A binder for this site on the hydrogenase-2 operon protein HybE must satisfy two kinds of chemistry at once. It has to cover aromatic and aliphatic side chains while also supplying partners for the polar groups that lie among them. The structures and binding outcomes described here all come from computation, and none has been measured.

The target sequence is MTEIESRIQELVDQFRRIGAMQMRDLPIYNACLEVEAVGFQALGDRWIGVLITPWFMNAILLPPARTTLDARGIGQKSQEALPAATCAFIGSGDETVGGYKSLSLHSPMDAFTSQDSARHEAQARLSALLTPPAAMPEPALTTQSPQPASAKLSRRAFLRGRRNA

The starting design, a 79-residue minibinder, is SEKAREKIKEVLKKEFSGKVEKYGEKFLEYIVNFIHFLMLAEKELEDEPSEEELEEIKERAKDYFENLSVVFKFINNSQ

Modelled complex:
Amino acid sequence: MTEIESRIQELVDQFRRIGAMQMRDLPIYNACLEVEAVGFQALGDRWIGVLITPWFMNAILLPPARTTLDARGIGQKSQEALPAATCAFIGSGDETVGGYKSLSLHSPMDAFTSQDSARHEAQARLSALLTPPAAMPEPALTTQSPQPASAKLSRRAFLRGRRNA
Amino acid sequence: SEKAREKIKEVLKKEFSGKVEKYGEKFLEYIVNFIHFLMLAEKELEDEPSEEELEEIKERAKDYFENLSVVFKFINNSQ
């Protein structure tokens, strides 16, 4: 197992323990779900992915090596540049997994009735975070504030239009 | 400091009563313990929080009720 795969497994195991020992008796706990790491991949000097649990779905920025847990960073916001946008992450962690940062995607998880639906949502949300903003689609030939630019719909090749929204 | 923790719990239970009902009363205790720890570490709070500190606590609690992953370091204190 690679070092990063081991780090991800440590994260999953820790939240499985928290679920089993402390959360499963609470109303927030969705027993249809289990802890699952989704789509972790390199992003600069860290790794990003989505963690599914029975009570939250969060994007996680995970250092490849365990960092010393700095209590002053826990609970603090930081602006993190992702391909899609800069997002406010919150510092998190414990002695078992070390420090990482998290962004809430769903809280709580009561809308999900199957692991497959939660995984699909996690994949979609991760893809959105990692996709740089595209040029805005051209509106259908309405020339408003911006000057008309030659635009095309890739499906039609060389089709031009301007869209706002 | 136990007085501070109980005051924080009282204020957050009132301010976030809908979330407390949805999440469970024990989850409120996890958030209260987490916030109490942070306030002691940051401000060295020794006694009851001031009015200004209580407003800061309410603002920060919004984040923690939404980002449920941050409180788990302190959950195991509630055996």

The binder meets the target with three helices and the loop that follows them. In that loop, Leu68 and Phe72 lie against target Trp55 and Phe56, while Asn67 and Ser69 hydrogen-bond to target Asn58 and Ser102.

The predicted interaction between the target and the Y23R, Y64A, E66P mutant suffers greatly, and no reliable pose emerges. Binder Tyr23 in the first helix had rested on target Ile28 and Pro108. In the third helix, Tyr64 had bonded to the backbone of target Gly75, and the Glu66 backbone to target Ser104 and Ser107. Removing two rings and introducing a proline, which has no amide hydrogen, could disturb all three sites.

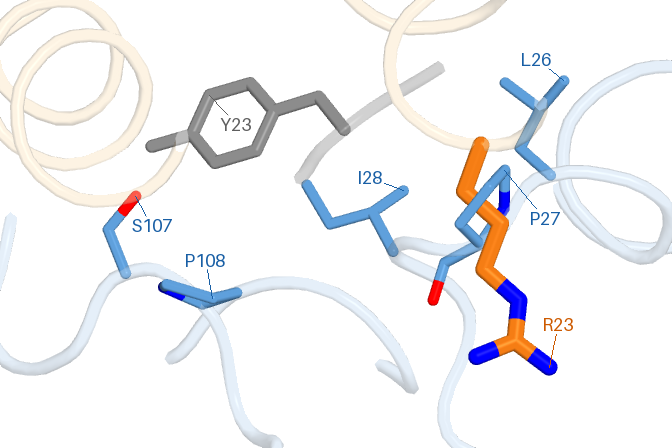
Y23R, overlaid on the earlier pose near target Ile28 and Pro108, with the old side chain gray, the new one orange and target residues blue. Dashes in these pictures mark polar contacts in a single prediction; the text counts only contacts that most of the models share.

Computed ranking places the K22A, K26F, R60E mutant far below the best design so far, again without a dependable pose. Alanine cannot maintain the salt bridge from binder Lys22 to target Asp110. Binder Lys26 had touched target Leu26, and Arg60 had only grazed target Gln76. The missing charge pair is one plausible cause among the three changes.

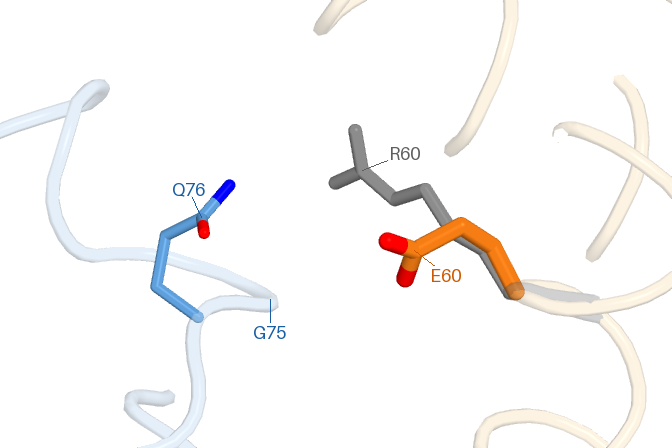
R60E, overlaid on the earlier pose beside target Gly75 and Gln76.

For the binder carrying K26F, L38E and L68V, predicted association is strongly disfavored, and its placement is uncertain. Binder Leu68 had fitted against target Trp55, Phe56 and Ser107, which the shorter valine may fail to reach. L38E also brings a charge near target Ile74, and K26F replaces the flexible contact with target Leu26.

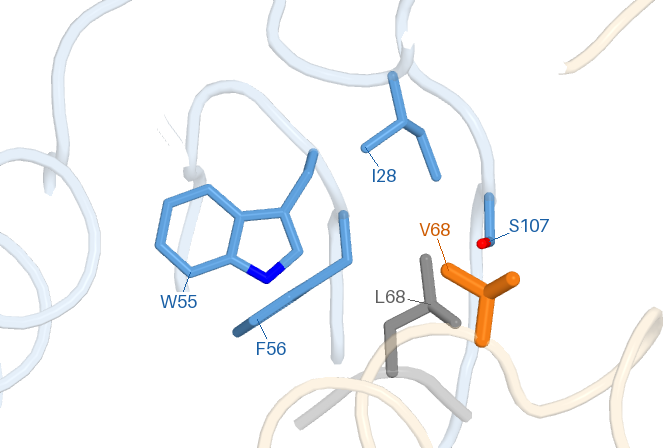
L68V with target Ile28, Trp55, Phe56 and Ser107.

The modelled interaction suffers plainly with D63E and F72L. Binder Glu63 keeps the salt bridge to target Lys77 and adds contact with target Ile90. Leu72, however, holds none of the contacts that Phe72 made with target Phe15, Ile18, Met23, Trp55 and Phe56, and binder Tyr30 and Leu68 each lose a contact too. This hydrophobic hollow probably needs the breadth of a ring.

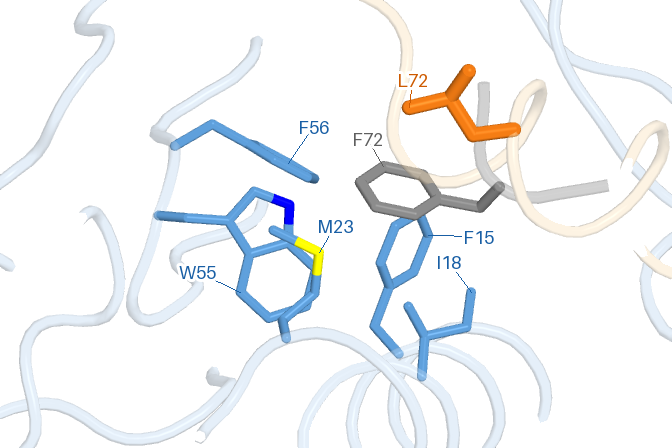
F72L with target Phe15, Ile18, Met23, Trp55 and Phe56.

The K26V, E66Q, L68I mutant is predicted to fall far below the best design so far, with no settled pose. Glutamine could in principle keep the backbone bonds of binder Glu66, and valine shortens the reach toward target Leu26. Isoleucine matches leucine in size but branches closer to the backbone, so shape may matter beside target Trp55.

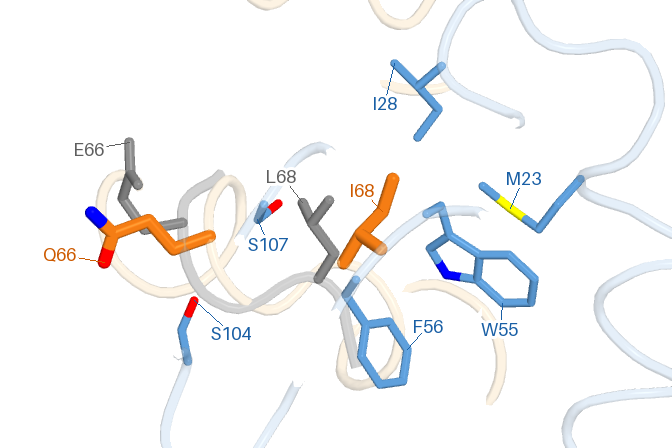
L68I and E66Q with target Trp55, Phe56, Ser104 and Ser107.

With F34Y, E42N and L68D, computed association is heavily disfavored and cannot be assigned a firm geometry. Aspartate would put a charge against the target aromatics that binder Leu68 covered, which is usually costly. F34Y adds a hydroxyl near target Ile74, while Glu42 had scarcely reached target Gln76.

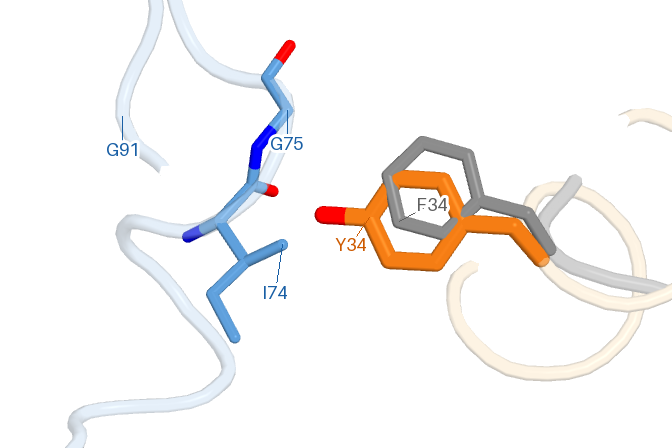
F34Y, overlaid on the earlier pose near target Ile74 and Gly75.

The predicted interaction benefits plainly from A4I and K43G, and this mutant becomes the best design so far. Neither position touches the target steadily before or after, so the contacts do not explain the gain. Isoleucine might improve packing of the binder's first helix, or glycine might ease the turn after its second. Both mutations are carried forward.

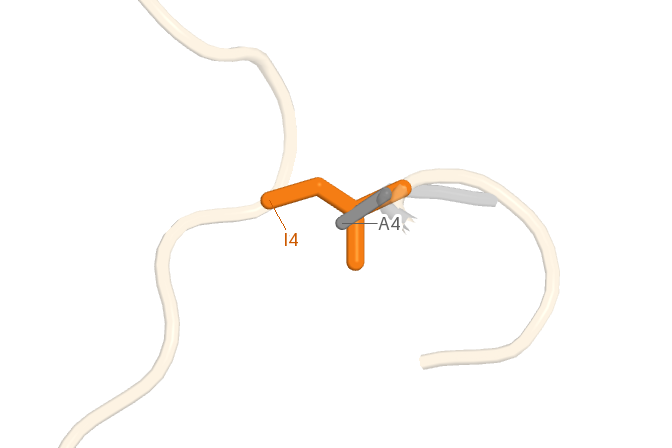
A4I, with the old binder overlaid on the new pose and no target residue near enough to draw.

Computed ranking puts the E53N, R60T, V70Y mutant far beneath this new best, without a trustworthy pose. Binder Arg60 had by now bonded to the backbone of target Gly75 and lain against target Phe158 and Arg162, a span too long for threonine. Tyrosine may also crowd target Ile90, where Val70 sat. Glu53 had no lasting target contact.

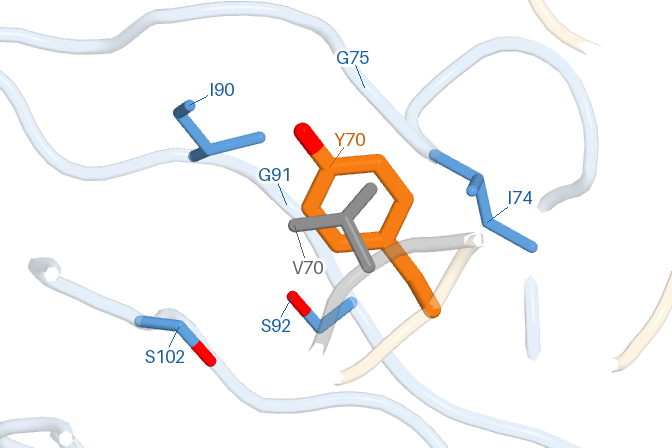
V70Y with target Ile90, Gly91, Ser92 and Ser102.

For the K22R, L68P mutant, predicted association is strongly disfavored, and the pose shifts. Binder Arg22 stays on target Pro108 and forms a salt bridge with target Asp110. Pro68 still touches target Trp55 and Phe56 but loses Ser107 and the backbone hydrogen bond that Leu68 made to Trp55. Binder Tyr30, Phe34 and Tyr64 also lose contacts, which new ones elsewhere apparently cannot offset.

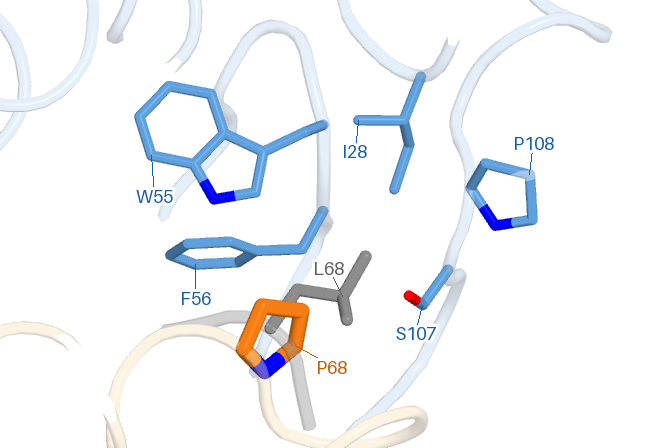
L68P with target Trp55, Phe56, Ser107 and Pro108.

The modelled interaction suffers severely with Y30N, I57T and L68N, leaving the pose unresolved. Binder Tyr30 in the second helix had covered target Gln22 and Met23 and bonded to the Gln22 backbone. Asparagine offers less nonpolar surface both there and at position 68, while I57T may weaken the binder's own packing.

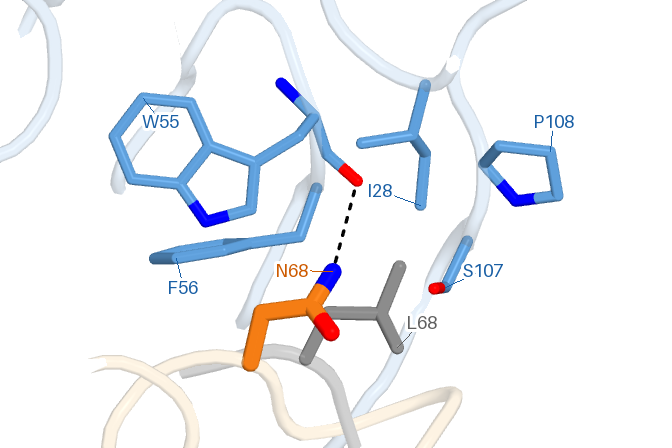
L68N with target Ile28, Trp55 and Phe56.

The E42D, D63S mutant is predicted to rank far below the best design so far. Binder Ser63 gives up the salt bridge to target Lys77, and Asp42 only brushes the target segment around Arg155, on which Glu42 rested. The pose moves, and binder Tyr30, Phe34 and Tyr64 lose contacts, suggesting that the charge pair helps to position the helices.

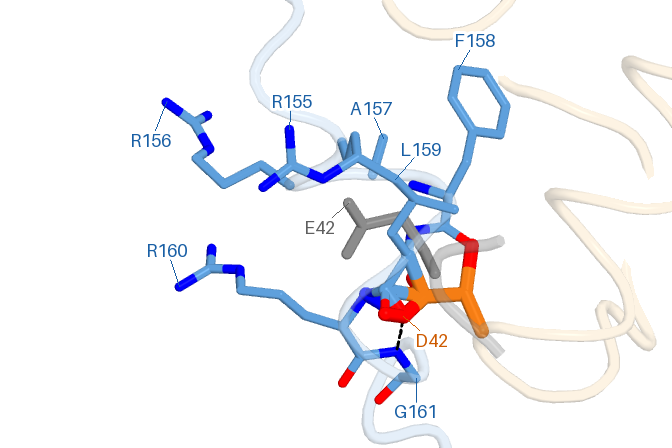
E42D beside the target segment from Arg155 to Gly161.

For the binder carrying F27H, E42S and D63Q, computed association is greatly disfavored, with no credible pose. Glutamine again removes the negative charge facing target Lys77. Histidine makes the contact with target Met23 more polar, and serine shortens the side chain that met target Arg155.

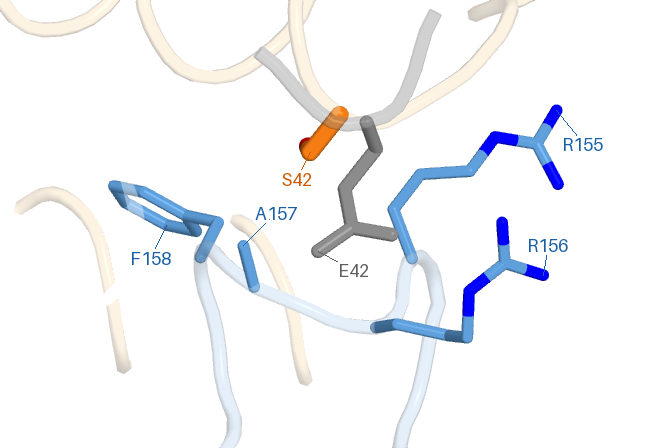
E42S, overlaid on the earlier pose near target Arg155 and Phe158.

The predicted interaction benefits plainly from K22R, E42Q and K73S, which are all carried forward in a new best design. Binder Arg22 pairs with target Asp110, and Gln42 lets go of target Arg155. Where Lys73 hardly reached the target, Ser73 bonds to the backbone of target Gly93. In the shifted pose, binder Phe74 adds a backbone-to-backbone bond to that same glycine, so the smaller side chain may let the loop settle closer. No mutation is isolated, but the tolerance of K22R here points to proline as the likelier fault in the earlier K22R, L68P mutant.

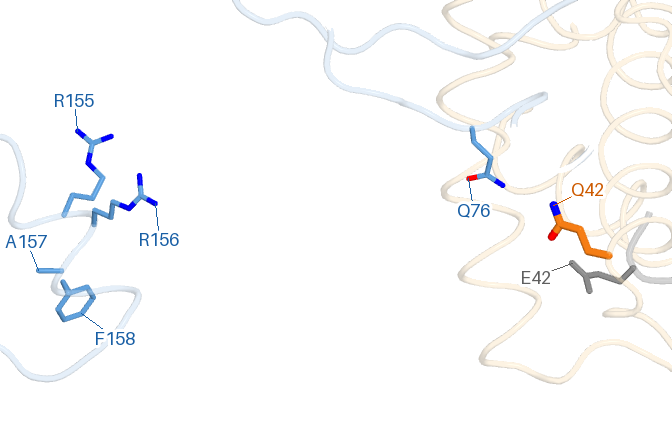
E42Q with target Gln76 and the segment from Arg155 to Phe158.

Computed ranking sets the F27Y, L68P, F72T mutant far below the best design so far. Binder Tyr27 keeps target Met23 but loses target Leu26, and Pro68 loses its hold on target Trp55. Thr72 hydrogen-bonds to Trp55 yet leaves target Ile18 and Gln22, while binder Asp63 loses packing against target Lys77 and Ile90. A new polar bond seems poor compensation for so much lost cover.

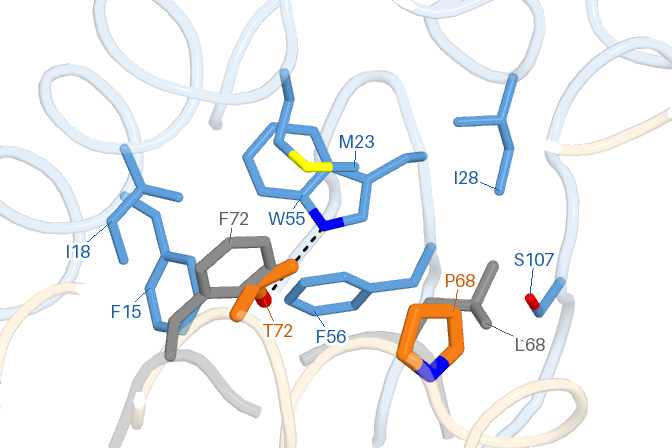
F72T and L68P with target Ile18, Met23, Trp55 and Phe56.

With F27Y, A41L and L68P, predicted association is plainly disfavored. Binder Tyr27 again misses target Leu26, and Leu41 just skims target Ala71. Pro68 keeps the packing of leucine but not its backbone bond to target Trp55, and binder Glu66 loses its bond to target Ser107 as Tyr23 bonds there. The loss is milder than in the preceding mutant, consistent with a benefit from keeping Phe72.

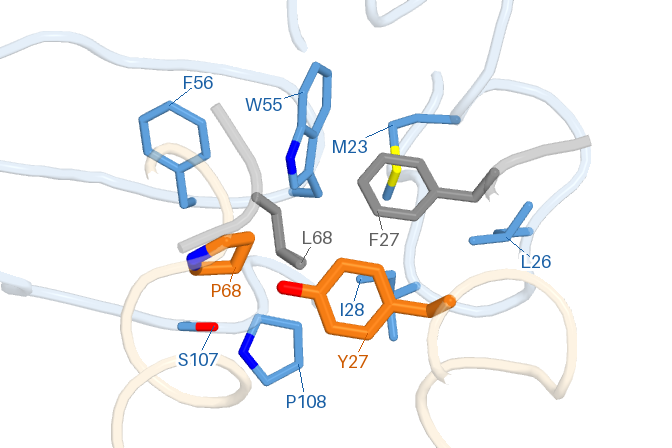
L68P and F27Y with target Met23, Leu26, Trp55 and Phe56.

The modelled interaction suffers plainly with I31M and A41L. Binder position 31 stays clear of the target, whereas Leu41 gains a contact with target Ala71. The pose shifts, giving binder Lys26 a salt bridge to target Asp25 but breaking the loop's backbone bonds to target Trp55 and Gly93, along with the contact between binder Phe34 and target Gly75. Added bulk or altered internal packing may be displacing the binder.

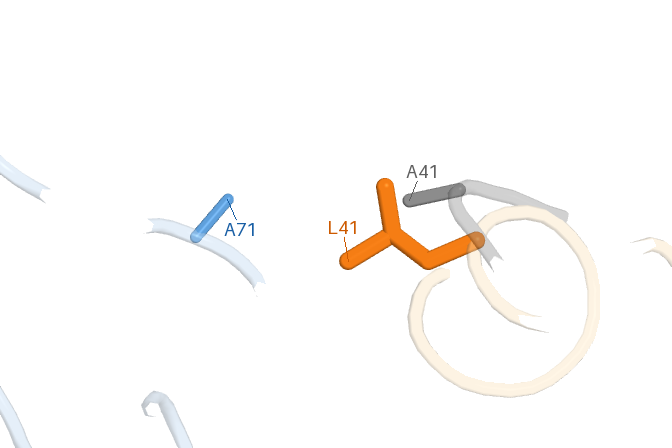
A41L beside target Ala71.

The best design overall carries A4I, K22R, E42Q, K43G and K73S. It is predicted to be far better than the start, and its interface is modelled with confidence.

Its sequence is SEKIREKIKEVLKKEFSGKVERYGEKFLEYIVNFIHFLMLAQGELEDEPSEEELEEIKERAKDYFENLSVVFSFINNSQ

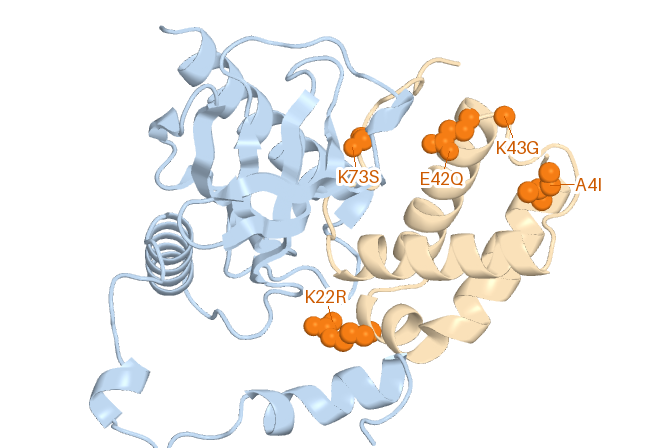
The final complex, with the target pale blue, the binder pale orange and side chains that differ from the start as orange spheres.

The predictions favor a binder whose loop carries the center of the interface: leucine at 68 against target Trp55 and Phe56, and phenylalanine at 72 against target Ile18, Met23 and Trp55. Around these, the favored design has Asn67 and Ser69 bonding to target Asn58, a compact valine at 70 on target Ile90, and serine at 73, where the loop bonds to target Gly93. Its helices supply aromatic cover at 23, 27, 30, 34 and 64, a positive side chain at 22 for target Asp110, and a negative one at 63 for target Lys77.

The predictions disfavor mutants that shrink Phe72, neutralize Asp63, enlarge Ala41, or replace Leu68 with a polar residue, a beta-branched one or proline. Since every mutation came with others, these preferences remain inferences, best supported at position 68, where they recur most often.